Shaping a minibinder against a pentapeptide repeat protein

The target is a pentapeptide repeat-containing protein from Barnesiella, or possibly one domain of it. The binding site lies mostly on loops and presents a mix of hydrophobic and charged side chains. All structures and binding effects described here are inferred by computation, not observed in experiments.

Target sequence: MKEDLKYKGVDFSDIESDREFYGCTFEECSFARVKLTNVLFSRCEFIRCDFSLCKIYGVSFQDVRFVGCKMLGVDFTGCKGLLSSFDFEKCLLQFSSFIGMKLKSCNFIDCNLEEADFTECNLAEANFDCAVLNRTVFFHTNLEQADFSTAIGYEIDPRHNSLRKA

The starting minibinder, 74 residues long: GKYYSGILTERERQSAIAMSKLSPDDLEAFADVNPGFIRQYIIYMEKFLNQVSEDDKDYERVLKAYEIAKARLQ

Co-folded model of the target and the binder:
Amino acid sequence: MKEDLKYKGVDFSDIESDREFYGCTFEECSFARVKLTNVLFSRCEFIRCDFSLCKIYGVSFQDVRFVGCKMLGVDFTGCKGLLSSFDFEKCLLQFSSFIGMKLKSCNFIDCNLEEADFTECNLAEANFDCAVLNRTVFFHTNLEQADFSTAIGYEIDPRHNSLRKA
Amino acid sequence: GKYYSGILTERERQSAIAMSKLSPDDLEAFADVNPGFIRQYIIYMEKFLNQVSEDDKDYERVLKAYEIAKARLQ
């Protein structure tokens, strides 16, 4: 168990399974292509970290914030638990997957979500402020009251999505 | 379903371009980590290269990306 630590410039390529981090800050750290197995991040912040092509197996993100992270092709559907709660700001999330996830009120502020997949997500009240949504997949997605007012490139078929007050 | 040799749609064209904007290192890593996912985009890039003019501003970048991804899957 690691509490209230600050990591800067660390490569986590050999992180052990079942590690727990509480209130930690990760700055310019690499989790790229790492296999994360049963890791817990609680009240953590990731600043300019690289998660690209990270493999997630039973990872829990509880009250986690990603700022300026590179997260290409991450499959978040491997997250553990009912209430993974995370927010994204200025993240590169191209080709990522959130299929079937509960992301109510989640923030994707100033994120590049080109080619990302939100099939069967609950994104009610989600915030896509300044997001790039070109070819982002919304299929059987709840987008009620989601904010697209400053987003670009989205294409959302109301026959397959819930869009009330969006 | 790899039989489809139809006309390149605008969505497929833009998907090929999007993948081609990844750095060579990211393309190689993507092909190594998730080859099944990348095969879909290789199809988009093949259609692009067969149907889009060599004078198109994206042609050379798509060709390079295609060669990198395909080489990694062999």

The binder's first helix lies against the target's E115, R135 and F95, its second against the region around R33 and L53, and its third against F95 and E115. Each candidate carries a few edits to the parent, meaning the best design so far. Edits always refer to the binder.

What does A29W/F30Y/Y41N do? In the second helix, A29 rests on the target's R33 and F30 on its L53, G73 and F95. In the third, Y41 touches target F95 and hydrogen-bonds to E115. The modelled interaction gets much weaker, and no reliable pose emerges. Crowding from the larger rings or loss of the tyrosine's reach could be responsible.

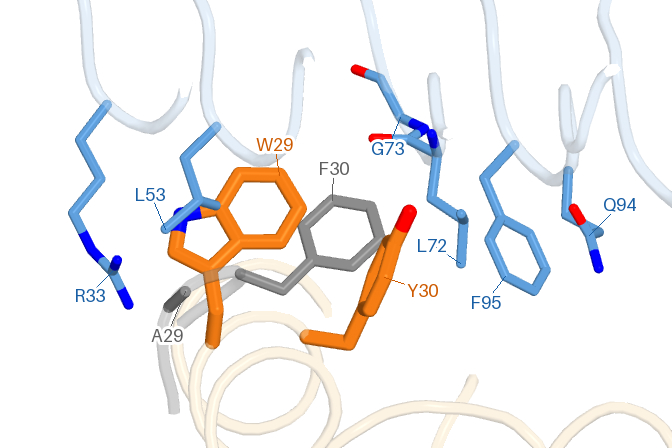
F30Y and A29W near target R33, L53 and F95, with old side chains in gray, new ones in orange and target residues in blue. Here and below, any dashes link polar atoms that lie close in one sampled model; some don't hold up in repeat predictions, and the text doesn't count them.

How does R11K/A18M/L22F fare? In the first helix, R11 hydrogen-bonds to the backbone of target R135 and A18 touches target E115, while L22, in the following loop, meets target F95. The predicted interaction is far weaker, with the binder's placement uncertain. Lysine may not reproduce arginine's bonding, and the other edits may add too much bulk.

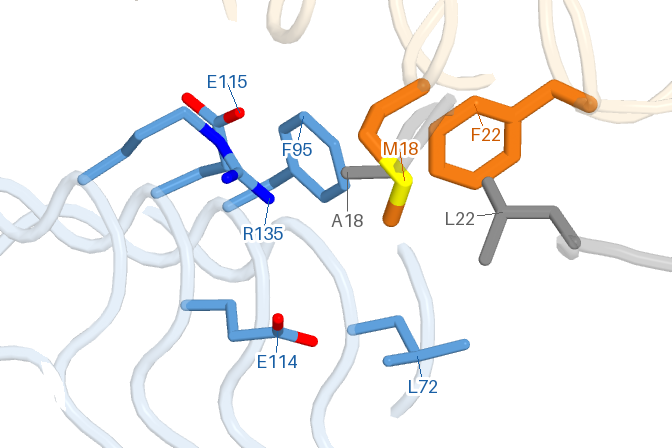
A18M and L22F beside target L72, F95, E115 and R135.

What about A18S/F30L/Q40R? A18 sits against target E115, F30 covers target L53, G73 and F95, and Q40 in the third helix has no lasting partner. The modelled interaction gets stronger, and this candidate becomes the parent.

S18 stays against E115 and adds a hydrogen bond to target R135, L30 keeps L53 and G73, and R40 forms a salt bridge with target D117. Elsewhere, R11 gains the target's T136 backbone and E155, and L22 reaches its L72, although D26 loses a salt bridge to its K70. Better polar pairing plausibly helps, but no edit can be credited alone.

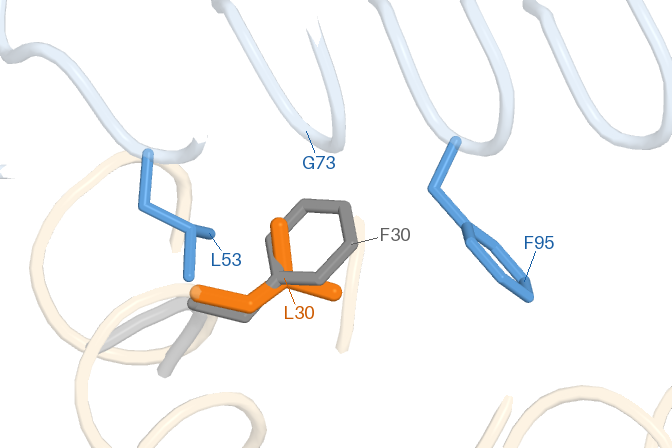
F30L near target L53, G73 and F95, with the earlier binder overlaid on the candidate's pose.

How does the second helix respond to L30H/D32P? L30 lies on the target's L53 and G73, while D32 only grazes its K55. The result is a much weaker modelled interaction without a dependable pose. Histidine brings polarity to a hydrophobic contact, and proline may distort the helix.

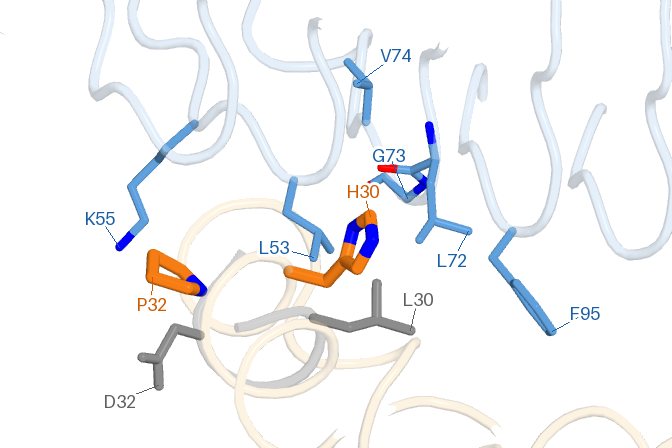
L30H and D32P overlaid on the parent's pose, near target L53, K55 and G73.

What happens with R11W/F37I? R11 now bonds to the backbone of target R135 and T136 and pairs with E155, while F37 in the third helix touches target F95 and D117. The predicted interaction weakens sharply. W11 leans on R135 and E155 without the hydrogen bonds or salt bridge, I37 keeps only F95, and S18 loses its bond to R135. Packing seems a poor substitute for arginine's polar contacts.

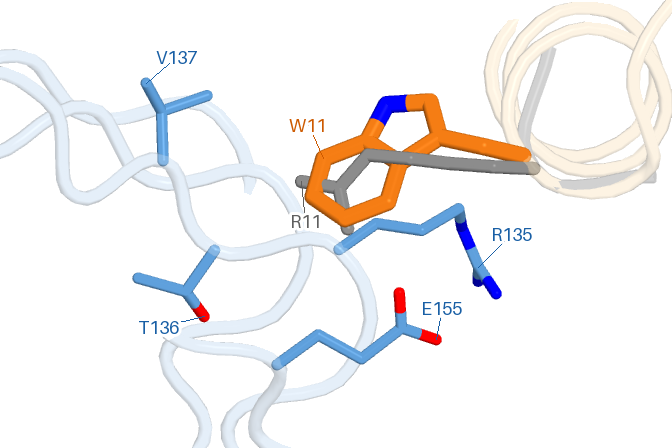
R11W beside target R135, T136, V137 and E155.

Where does S18K/D26F/F37Y lead? S18 contacts the target's E115 and R135, D26 in the second helix pairs with its R33 and touches L53, and F37 meets its F95 and D117. The modelled interaction gets weaker.

K18 forms a salt bridge with target E114, F26 lies on target L53 and L72, and Y37 bonds to the target backbone at E115. Binder D25 takes over the pairing with R33. However, L22 leaves target L72 and Y41 leaves target F95, so the new contacts may come at the expense of a better existing fit.

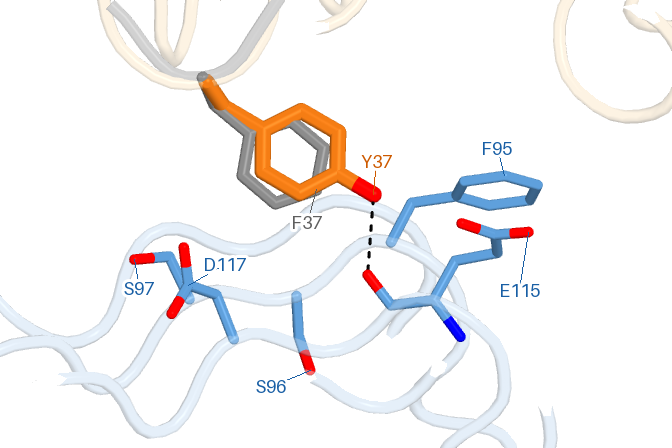
F37Y among target F95, S96, S97, E115 and D117.

What comes of S15R/N34V/F37L? S15 in the first helix hydrogen-bonds to target E115, the loop residue N34 touches target D75, and F37 rests on target F95 and D117. The computed interaction is much weaker, and the pose is unresolved. Arginine could complement E115 in charge, but it may be too long for the space serine occupies.

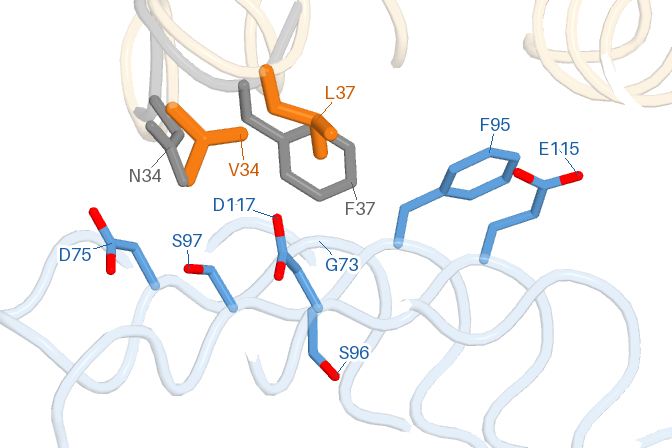
F37L and N34V overlaid on the parent's pose, near target D75, F95 and D117.

What if L30F/F37L/R40Q restores two starting residues and changes a third? L30 touches the target's L53 and G73, F37 its F95 and D117, and R40 pairs with that same aspartate. A weaker modelled interaction follows. F30 reaches L53 and F95, but neither L37 nor Q40 holds a steady contact, and R11 loses its bond to target T136. A looser third helix is a likely contributor.

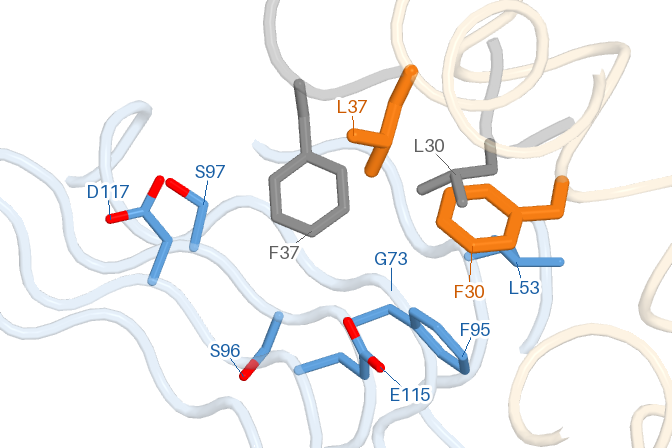
L30F and F37L with target L53, G73, F95 and D117.

How does S18R/L22Y/R40N compare? S18 bonds to target R135, L22 sits on target L72 and F95, and R40 pairs with target D117. The predicted interaction becomes far weaker, leaving no trustworthy pose. Asparagine cannot keep the salt bridge, and arginine at 18 would put a bulky positive group near R135, either of which might matter.

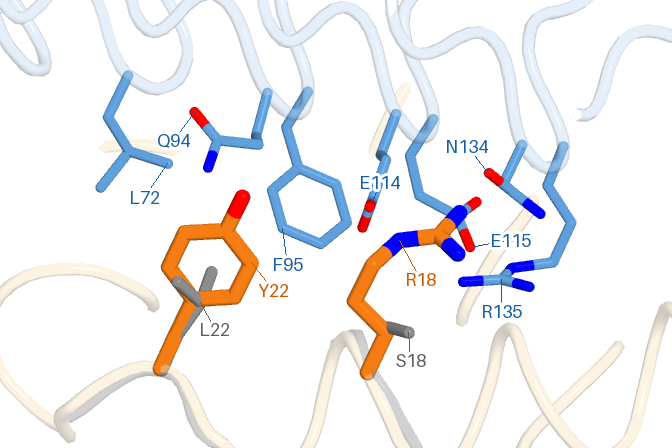
S18R and L22Y overlaid on the parent's pose, near target L72, F95, E115 and R135.

What is the effect of S15L/D26E/Y41V? Both S15 and Y41 hydrogen-bond to target E115, and D26 pairs with target R33. The modelled interaction gets much weaker, and the binder cannot be placed reliably. Since glutamate preserves the charge at 26, suspicion falls more on removing the hydroxyl groups that face E115.

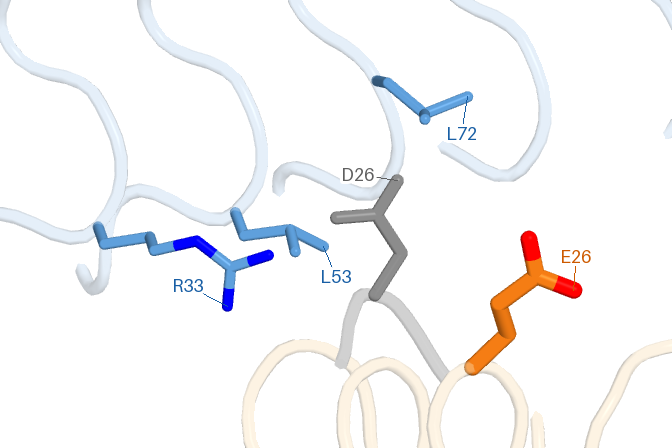
D26E beside target R33, L53 and L72.

And R11P/L30V/Y41V? R11 engages the target's R135, T136 and E155, L30 its L53 and G73, and Y41 its F95 and E115. The computed interaction is far weaker, with no settled pose. Proline may disrupt the first helix, while the short valines may fall shy of the target surface.

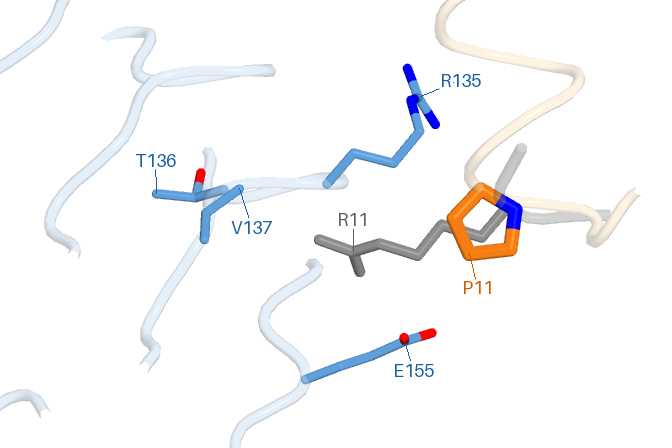
R11P overlaid on the parent's pose, near target R135, T136 and E155.

How does the first helix take R11K/Q14R/S15D? R11 and Q14 both lie against target R135, and S15 bonds to target E115. The modelled interaction weakens greatly, and its geometry is uncertain. Charge repulsion is a reasonable guess, because the edits would put an arginine beside R135 and an aspartate beside E115.

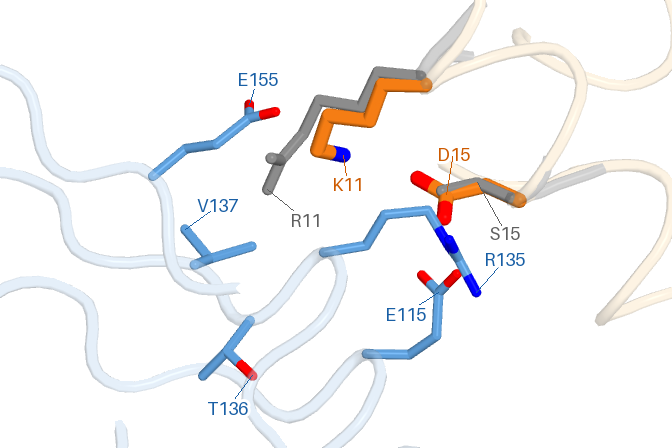
R11K and S15D overlaid on the parent's pose, near target E115, R135 and E155.

What does L27Q/A29G change? In the second helix, L27 has no consistent target contact, and A29 now rests on target L53. The modelled interaction gets stronger, making this the new parent.

Q27 has no steady partner either, and G29 only brushes target R33 and L53. The gains appear in their neighbours, as D26 reaches target L72 and L30 adds target F95. The helix may settle a little differently, though which edit allows that is unclear.

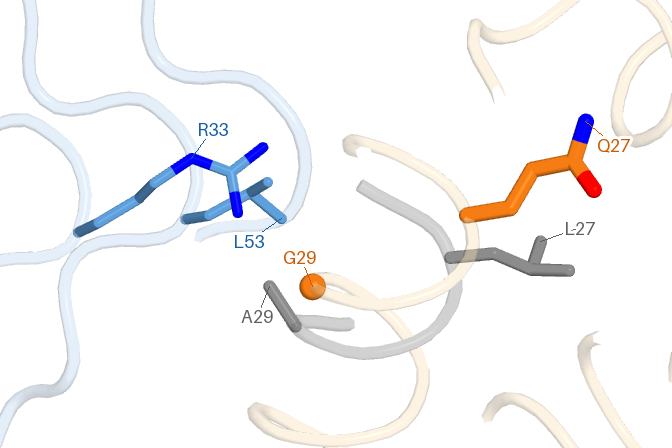
A29G and L27Q with target R33 and L53.

What follows from S15Y/L30I/F37M? S15 bonds to the target's E115, L30 spans its L53, G73 and F95, and F37 touches F95. The predicted interaction turns much weaker. Y15 bonds to the backbone of target R135, while R11 and S18 lose their bonds to that residue. I30 retains only F95, which M37 also touches. Tyrosine may displace its polar neighbours, and isoleucine's branching may fit less well than leucine's.

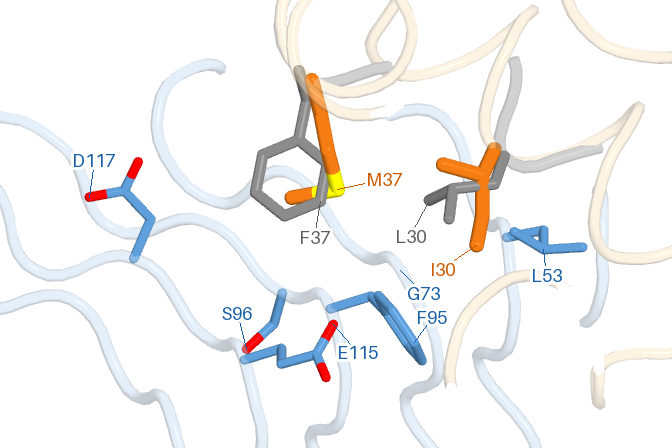
F37M and L30I near target L53, G73, F95 and D117.

How do the tryptophans of Q14W/L30W fare? Q14 lies along target R135, and L30 against target L53, G73 and F95. The modelled interaction is far weaker, and no convincing pose is found. The large rings may not fit, although either position could be the obstacle.

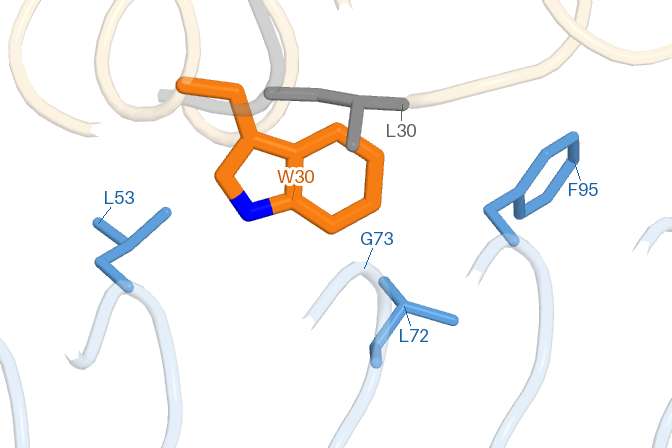
L30W beside target L53, L72, G73 and F95.

What if the residues trade places in R11Y/Y41R? R11 bonds to the target's R135, T136 and E155, while Y41 touches its F95 and bonds to E115. This gives a much weaker computed interaction. Y11 merely rests on R135, and R41 forms a salt bridge with E115 but lacks the F95 contact. Binder M19 also leaves F95, and S18 loses E115 and R135. The new charge pair apparently cannot repay these losses.

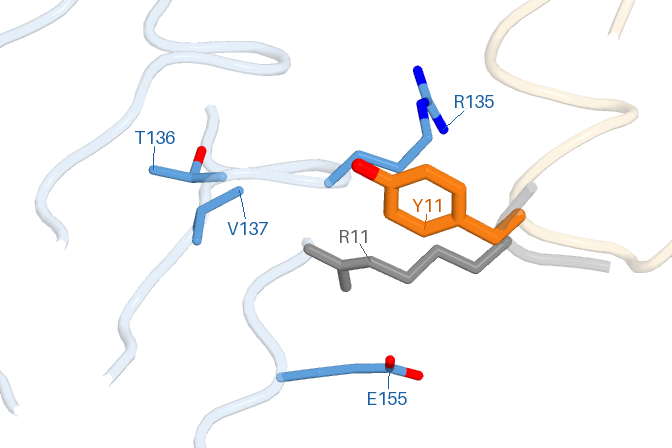
R11Y with target R135, T136, V137 and E155.

Where does R11A/L30F land? R11 holds the target's R135, T136 and E155, and L30 covers its L53, G73 and F95. The modelled interaction gets much weaker. F30 keeps the same partners as leucine, whereas A11 hardly reaches R135. Losing arginine's bonds is the likelier cause, but the fit shifts elsewhere too, with D26 switching from target R33 to K70 and L22 leaving target L72.

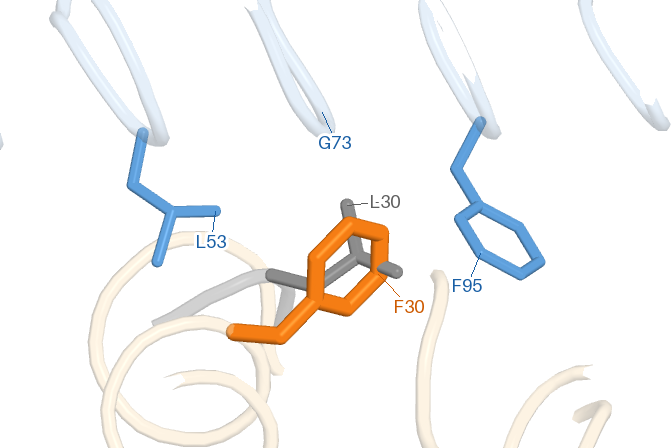
L30F against target L53, G73 and F95.

What results from S15M/F37D/Y41W? S15 and Y41 bond to target E115, and both F37 and Y41 touch target F95. The predicted interaction is much weaker, with no clear pose. Likely liabilities include the missing hydroxyls and a new negative charge near the target's E115 and D117.

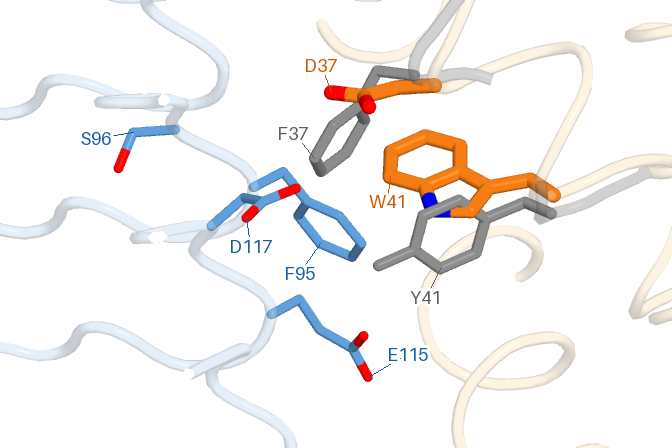
F37D and Y41W overlaid on the parent's pose, near target F95, E115 and D117.

How does the third helix respond to F37M/I38V/I43V? F37 touches target F95, while neither isoleucine has a steady target contact. The modelled interaction gets stronger, and the edits are kept. M37 still meets F95, and the valines gain no lasting partners, so the contacts do not explain the improvement.

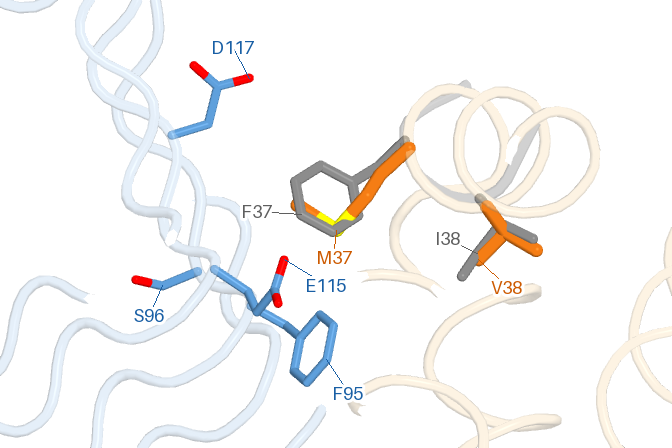
F37M and I38V near target F95, S96, E115 and D117.

That candidate is the best overall. It carries A18S/L27Q/A29G/F30L/F37M/I38V/Q40R/I43V, has a confidently predicted interface, and shows a far stronger modelled interaction than the starting design.

Final sequence: GKYYSGILTERERQSAISMSKLSPDDQEGLADVNPGMVRRYIVYMEKFLNQVSEDDKDYERVLKAYEIAKARLQ

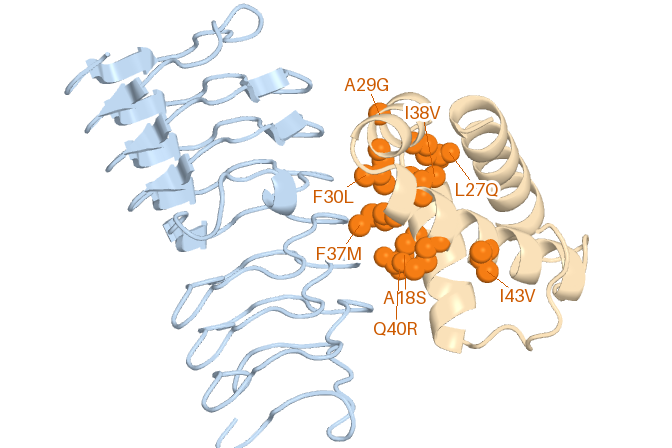
The whole final complex, with the target in pale blue, the binder in pale orange and side chains that differ from the start as orange spheres.

For this target, the predictions favor a hydrophobic centre bordered by well-matched polar groups. The binder's M19, L22, L30, M37 and Y41 gather around target F95, while L22, L30 and V33 extend the packing across target L72, G73, L53 and K55. Leucine is the best-supported choice at 30. Either methionine or phenylalanine can supply the contact at 37, and tyrosine suits 41 because it combines a ring for F95 with a hydroxyl for E115.

On the polar side, they favor arginine at binder position 11, reaching both the target backbone at R135 and T136 and the charge of E155, with Q14 alongside R135. Small serines at 15 and 18 supply hydrogen bonds around target E115 and R135. An aspartate at 26 and an arginine at 40 complement the target's R33 and D117, respectively.

The predictions argue against replacing R11, S15 or Y41, enlarging positions 18 and 22, putting a polar or very large side chain at 30, and introducing helix prolines or like charges across the interface. Because every candidate combines edits, these are patterns rather than isolated effects. Two of the three predicted gains come from candidates that leave the polar contacts in place and include edits to residues with no steady target contact, so such positions also deserve attention.